Client: What surface of the target does this antibody Fv cover? The target is a fucolectin tachylectin-4 pentraxin-1 domain-containing protein from Mytilus, possibly just one domain of it.

Target sequence: MLLVLLIHTTALLTAVAQHNLTRFGTATQSSNIGGGYAVYAIRPPISNDFSLKICSHTYVDHSSNKPAWWMFKFSFGYAYITNITIYYREGFARRMDGFKLCVANTSITPPVSDSCYEDPDPGLPNTTQTISFNQLGQYVIYFDSKGSKETSGRYDRPTVELCYVAIDGRFITIM

Starting design: VH: QVQLQESGPGLVAPSQSLSITCTVSGFSLTSYYVNWVRQPPGKGLEWLGMIKTSGKTYYNSALKSRLSISKDNSKSQVFLKMNSLHTDDTARYYCARFDDHFLDYWGQGTTLTVSS VL: DIVLTQSPASLSASVGETVTITCRASGNIYSYLAWYQQKQGKSPQLLVYYTSNLEDGVPSRFSGSGSGTQYSLKINSLQPDDFGSYYCQHLYDYPYTFGGGTKLEIK

In silico complex, binder last:
Amino acid sequence: MLLVLLIHTTALLTAVAQHNLTRFGTATQSSNIGGGYAVYAIRPPISNDFSLKICSHTYVDHSSNKPAWWMFKFSFGYAYITNITIYYREGFARRMDGFKLCVANTSITPPVSDSCYEDPDPGLPNTTQTISFNQLGQYVIYFDSKGSKETSGRYDRPTVELCYVAIDGRFITIM
Amino acid sequence: QVQLQESGPGLVAPSQSLSITCTVSGFSLTSYYVNWVRQPPGKGLEWLGMIKTSGKTYYNSALKSRLSISKDNSKSQVFLKMNSLHTDDTARYYCARFDDHFLDYWGQGTTLTVSS
Amino acid sequence: DIVLTQSPASLSASVGETVTITCRASGNIYSYLAWYQQKQGKSPQLLVYYTSNLEDGVPSRFSGSGSGTQYSLKINSLQPDDFGSYYCQHLYDYPYTFGGGTKLEIK
């Protein structure tokens, strides 16, 4: 299996043109708050404008500090991922503090990938941002264990709210 | 610490326009949305609309053609405009802060009377 | 538009009694429901958000519950300060409509 990743430049150069890969997989998340299903983050519209009918939303368990995550898995195995653009809920950048975005070969959380983007300190992240990866992977994972500070402490627990995740890359043809 | 305060004309004639200003303090309009709600005398609450941090607006379906919500982030002000006033628009008008699926802080409201 | 039907429209009760106010939605609102208290001549105040979470400073004798299309607010051991009007509001999808209100009066 991992030897397929080492087949490497020849397969990639001969196989496939650059594509938007978002529609070629499935999405899950750590928990679900009614509406806000994980699959919404891989379907149009492409926007930060939140609705529980068009964006994913993890459950906010006010009794727990469990990590929150959203996960995409390619249906066909591996892809070469060039860029990932996230469209997080507009107005809620404070909930993105300390997030990780990872390209991974397993579904393990916390992600065990060498290839994670980590939200830098200080400052609030942009709710729309494009992150370069340029690597093979089977999973894309948005992970938050830090949570946020809100006026009443209602949402100081980890929460993930993604309106769209654009995955740009190339198919890998596995023979 | 968080405060919202409405100010408006008090009395307006029918067919004219309403303009109400919500002045906020203790939070930034770049970080929180603001909603408008009205309450006719002796009646219940009616949601009018919302403005998001981006400036995008959503309105009550029945009033949409007559409503406009805008803001000035640098002045910490949100504006409600309503055209073509009727006597049925007589109400107390509130602005309220939206914090993720609920209205946590309300202004004390300002009364509008629409009368000849 | 989702319509919220509150019942009863008015209710008389004595100090120390327990009362329940209901809010029924015309479609699933997925627990995105808030409860507000409004005393005579005052602004509404948030009591309960996301069905069952008490706002800071709200006495524990208040509790909210429900799911789907059926929600309730329960007030145990009524105090004189609890009399006034109560409104539910859904915040699932636009427009964010209110229930018709329940006036709670001292018997």

Consultant: It covers mostly loops, with Arg94 and Arg95 in a helix. Charged residues such as Asp49, Lys53, Glu90 and Arg154 mix with hydrophobic ones such as Phe50, Leu52 and Phe92. Binder residues here carry VH or VL, unmarked residues are the target's, and numbering runs sequentially along each chain. All the structures are computed models, and the binding outcomes are predictions drawn from them, not measurements.

Client: With the starting design as the incumbent, what does VH Tyr33Glu do?

Consultant: It is predicted to weaken binding. The tyrosine, in CDR-H1, hydrogen-bonds to Glu90 and its backbone and rests against Glu90 and Phe92. The variant cannot be placed reliably, but losing the ring and bringing an acid near Glu90 are plausible costs.

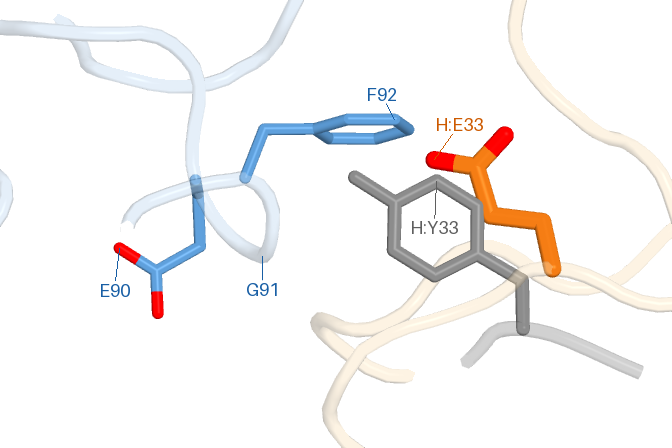
VH Tyr33Glu beside Glu90, Gly91 and Phe92, with the old side chain gray, the new one orange and target residues blue. Here and below, any dashes link polar atoms that lie close in one sampled model; the text goes by what most predictions agree on, which may be fewer bonds.

Client: What about VH Thr53Arg + VH Tyr58Asn, in CDR-H2?

Consultant: The pair is expected to hurt badly. VH Thr53 hydrogen-bonds to Glu90 and lies against Gly91, while VH Tyr58 hydrogen-bonds to Asp49. The variant's pose is uncertain. Arginine may be too bulky and asparagine too short, but their effects cannot be separated.

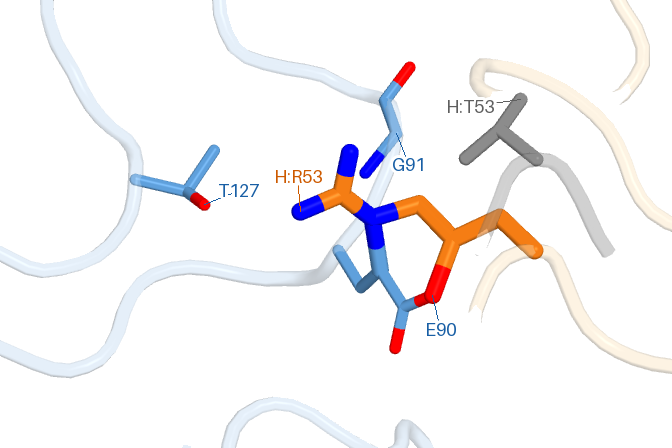
VH Thr53Arg with Glu90, Gly91 and Thr127.

Client: And VL Ser52Lys, in CDR-L2?

Consultant: This is predicted to strengthen binding greatly, and the variant becomes the incumbent. The serine has no stable contact, the lysine only grazes Tyr59, and VL Tyr50 loses its packing against Ile33. These contacts do not explain so large a gain.

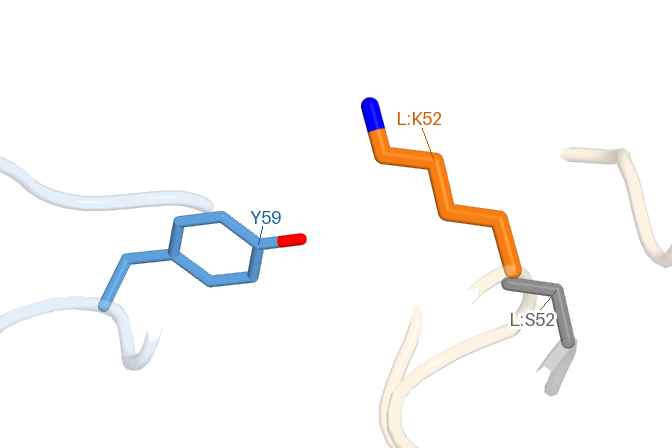
VL Ser52Lys near Tyr59.

Client: How does VL Leu91Ile fare, in CDR-L3?

Consultant: It is expected to hurt a great deal, so the leucine stays. Both side chains merely brush Leu52. Isoleucine branches closer to the backbone and might crowd its neighbours, though the target contacts offer no explanation.

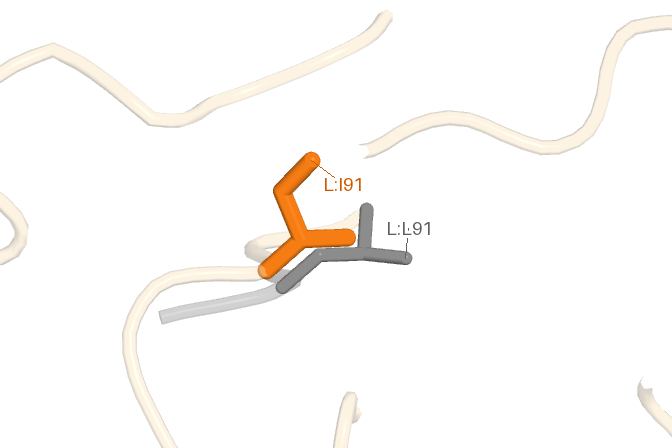
VL Leu91Ile, with no target residue close enough to draw.

Client: What happens with VH Tyr105Asp, in CDR-H3?

Consultant: The prediction is weaker binding. The tyrosine's faint contact with Ser152 disappears. VL Tyr50 regains Ile33, but VH His101 loses its packing with Leu52, and VL Tyr32 its hydrogen bond to the Gly34 backbone. The tyrosine may help indirectly, by supporting the loops.

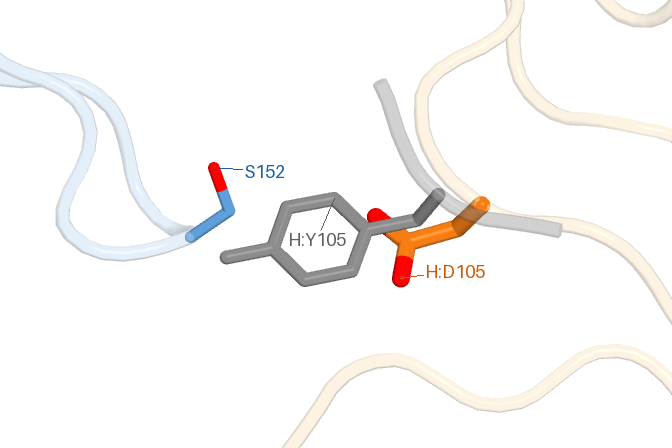
VH Tyr105Asp near Ser152.

Client: What of VH Tyr33His + VL Lys52Asn?

Consultant: Together they are predicted to weaken binding sharply. They remove the tyrosine that engages Glu90 and Phe92 and the lysine beside Tyr59, and no dependable pose emerges. Each position has already mattered alone, so either replacement could contribute.

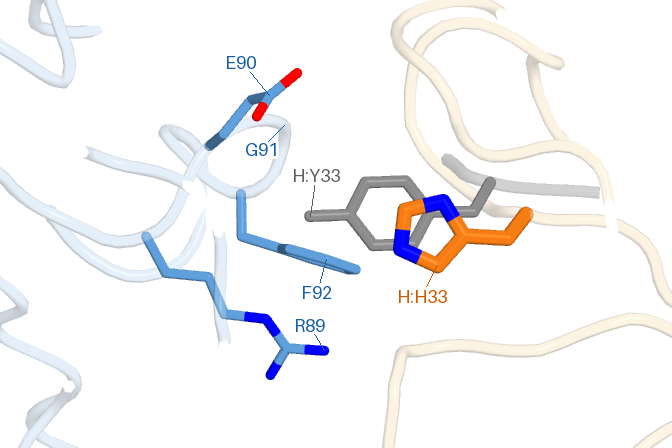
VH Tyr33His with Arg89, Glu90, Gly91 and Phe92.

Client: And VH His101Phe + VH Phe102Trp, in CDR-H3?

Consultant: These are expected to help, and both join the incumbent. VH Phe101 keeps the histidine's packing against Phe50 and Leu52 and adds His57. VH Trp102 trades packing against Arg154 for a hydrogen bond to Tyr155, which VH Asp100 now also hydrogen-bonds. A less polar ring plausibly suits the hydrophobic patch, and tryptophan offers a donor that phenylalanine lacks, but the credit belongs to the pair.

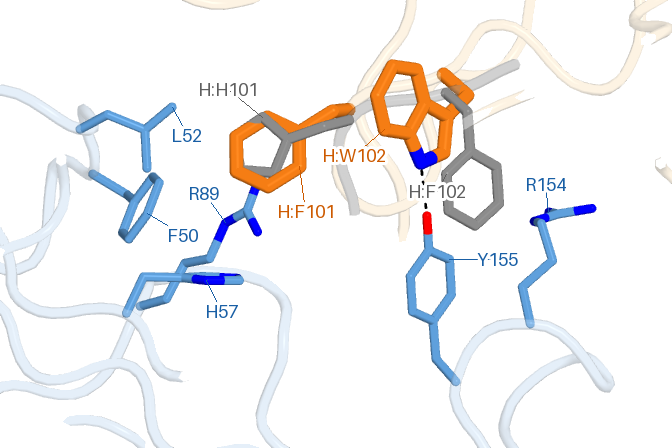
VH His101Phe + VH Phe102Trp among Phe50, Leu52, His57, Arg89, Arg154 and Tyr155.

Client: What does VL Leu91Ala do?

Consultant: It is predicted to strengthen binding and is carried forward. Alanine, like leucine, hardly reaches Leu52, but VL Tyr32 now packs against His57 and VL Tyr50 hydrogen-bonds to it. VH Asp99 loses its salt bridge to Arg154, VH Arg97 is no longer close to that like charge, and VH Asp100 loses its hydrogen bond to Tyr155. A small side chain may let the nearby tyrosines settle, which would fit isoleucine's poor showing.

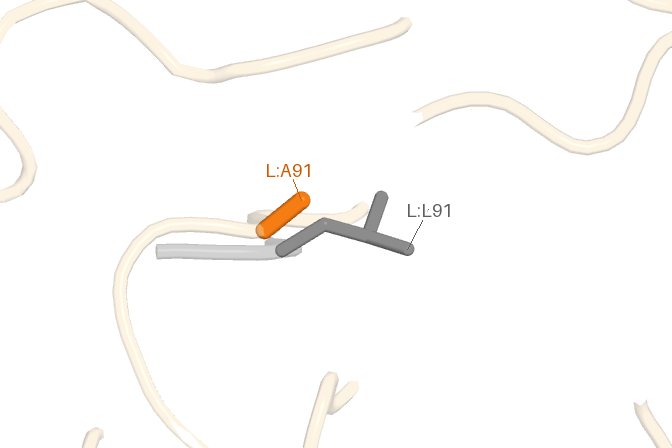
VL Leu91Ala, with no target residue near enough to show.

Client: How about VH Phe98Arg + VL Tyr94Phe, in the two CDR3 loops?

Consultant: A large loss of binding is predicted. The original residues lightly touch Arg89 and Phe50 respectively, and neither replacement holds a contact. Packing of VH Tyr33 against Glu90 and VL Tyr32 against His57 also goes. Added positive charge near Arg89 could be unfavorable, but neither replacement is isolated.

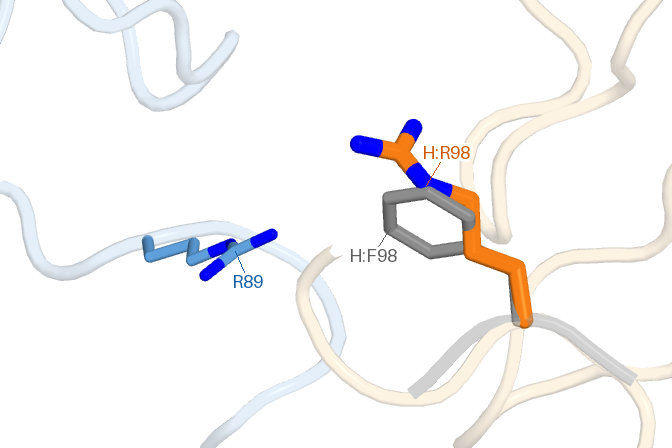
VH Phe98Arg near Arg89.

Client: And VL Tyr30Asp + VL Asp93Ser?

Consultant: That combination is expected to hurt. In CDR-L1, the tyrosine lies against Gly34, whereas aspartate only skims Gly35. In CDR-L3, serine gives up the salt bridge and packing with Lys53. VH Asp99 gains salt bridges to Arg95 and Arg154, apparently too little to offset the losses.

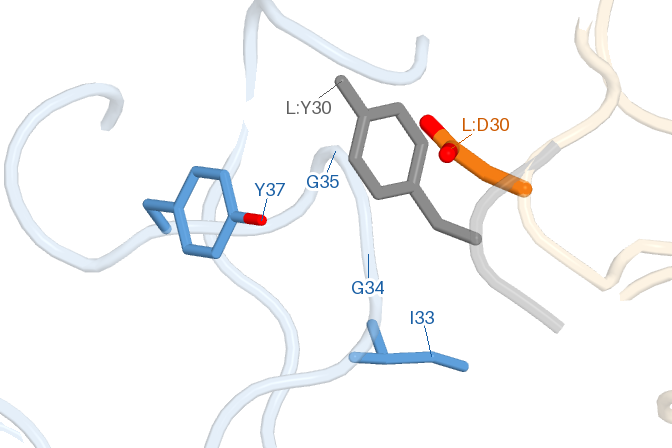
VL Tyr30Asp beside Ile33, Gly34, Gly35 and Tyr37.

Client: What about VL Thr51Ala, in CDR-L2?

Consultant: Predicted binding is essentially unchanged, and the incumbent stands. Neither residue holds a target contact. Elsewhere VH Asp99 gains a salt bridge to Arg154 while VH Trp102 loses packing with Tyr155.

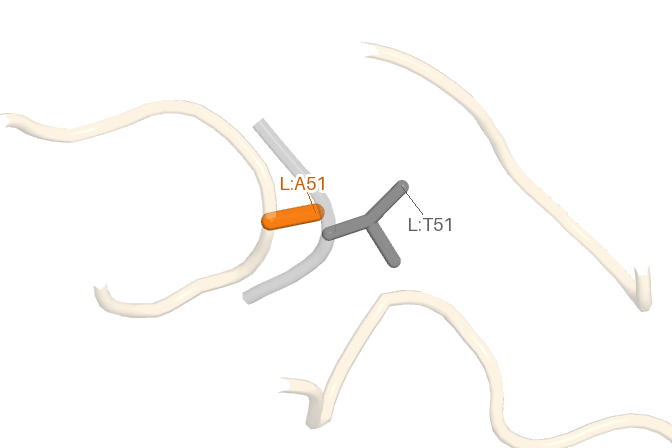
VL Thr51Ala, with no target residue within drawing range.

Client: What does VL Asp93Pro do?

Consultant: It is predicted to weaken binding. Proline loses the salt bridge and packing with Lys53, and CDR-H2 contacts shift too, with VH Lys52 hydrogen-bonding to Ser51 instead of the Phe50 backbone. Proline may also distort its loop, but both variants lacking this aspartate fall behind, suggesting that the charge pair matters.

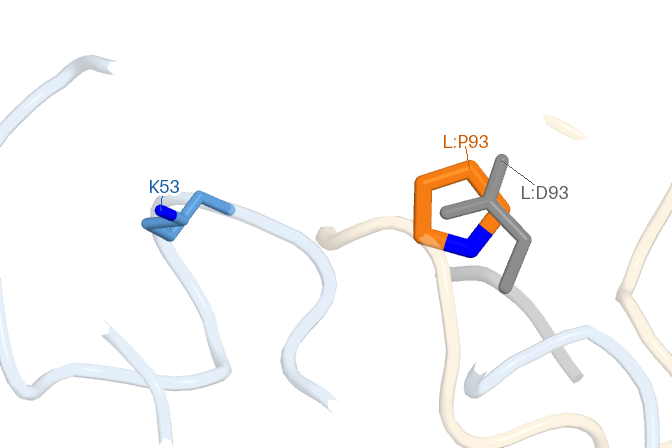
VL Asp93Pro beside Lys53.

Client: And VH Phe101Tyr?

Consultant: This one is expected to hurt. Tyrosine keeps the packing against Phe50, Leu52 and His57 and adds a hydrogen bond to His57. The contacts alone do not explain the loss; perhaps burying the hydroxyl costs more than its bond repays.

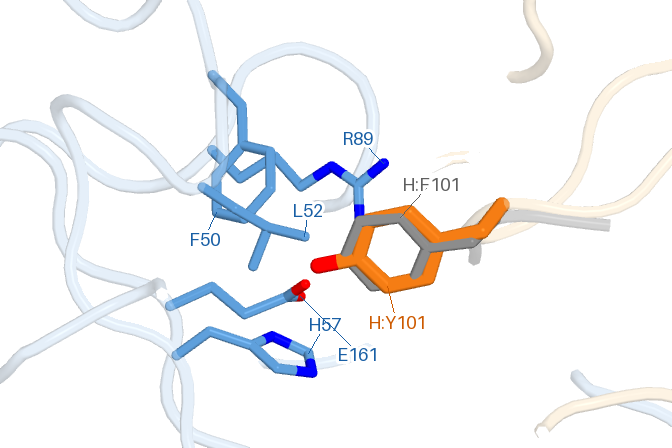
VH Phe101Tyr among Phe50, Leu52, His57, Arg89 and Glu161.

Client: How does VH Phe101Ile compare with the incumbent?

Consultant: Much weaker binding is predicted. Isoleucine keeps Leu52 but misses Phe50 and His57. VL Tyr30, VL Tyr32 and VL Tyr49 also lose packing against Gly34, His57 and His62 respectively. Hydrophobicity alone seems insufficient where a flat ring can span the patch.

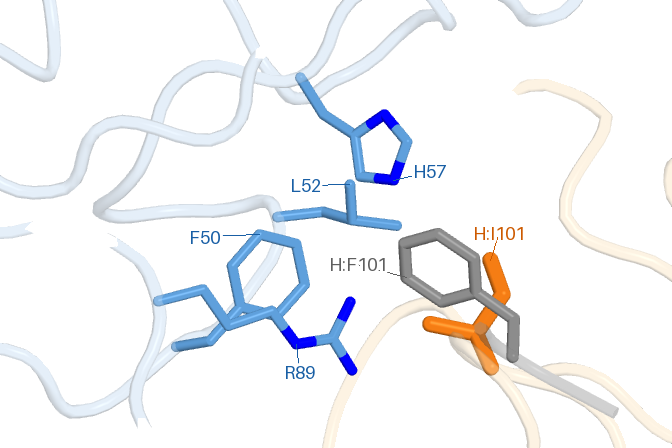
VH Phe101Ile with Phe50, Leu52, His57 and Arg89.

Client: What about VH Tyr33Ala?

Consultant: It is expected to hurt. Alanine loses the hydrogen bond to the Glu90 backbone and the packing against Glu90 and Phe92. Since a neutral replacement also falls short, charge repulsion is probably not the whole explanation for glutamate's result, and the tyrosine itself seems valuable.

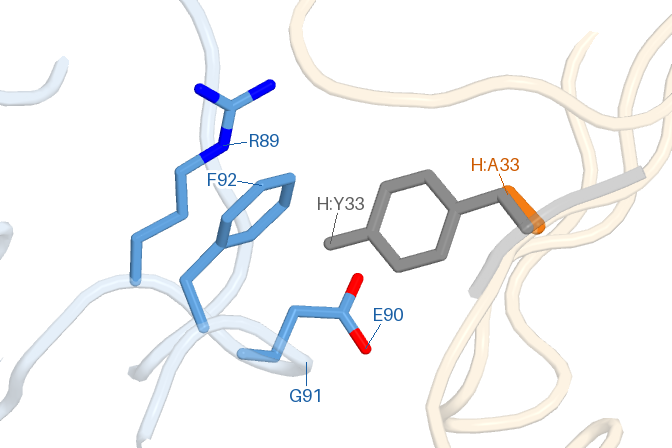
VH Tyr33Ala near Arg89, Glu90, Gly91 and Phe92.

Client: Which design comes out best overall?

Consultant: The one carrying VH His101Phe + VH Phe102Trp + VL Ser52Lys + VL Leu91Ala. It is predicted to bind far more strongly than the start, with a confidently modelled interface.

Final design: VH: QVQLQESGPGLVAPSQSLSITCTVSGFSLTSYYVNWVRQPPGKGLEWLGMIKTSGKTYYNSALKSRLSISKDNSKSQVFLKMNSLHTDDTARYYCARFDDFWLDYWGQGTTLTVSS VL: DIVLTQSPASLSASVGETVTITCRASGNIYSYLAWYQQKQGKSPQLLVYYTKNLEDGVPSRFSGSGSGTQYSLKINSLQPDDFGSYYCQHAYDYPYTFGGGTKLEIK

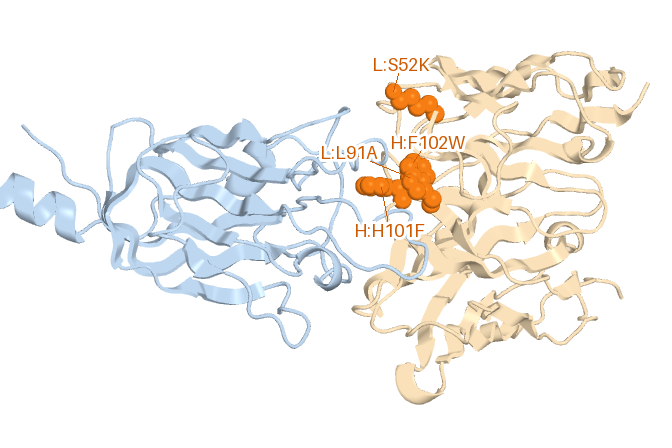
The whole final complex, with the target pale blue, the binder pale orange and side chains that differ from the start as orange spheres.

Client: So what does this target want from a binder?

Consultant: The predictions favor aromatic packing with matched charges around it. They favor phenylalanine at VH 101 across Phe50, Leu52 and His57, accompanied by VH Trp102 at Tyr155, and tyrosine at VH 33 against Glu90 and Phe92. Alanine suits VL 91, apparently letting VL Tyr32 and VL Tyr50 engage His57. Lysine is favored at VL 52, for unclear reasons, and aspartate at VL 93, facing Lys53.

Other modelled salt bridges go untested: VH Asp99, VH Asp100, VH Asp104 and VL Glu55 meet the target's arginines, while VH Lys52 and VH Lys56 meet Asp49.

The predictions disfavor replacing VH Tyr33 or VL Asp93, putting isoleucine at VL 91 or aspartate at VH 105, and adding a hydroxyl or removing the ring at VH 101. An extra hydrogen bond or salt bridge does not by itself make predicted binding stronger.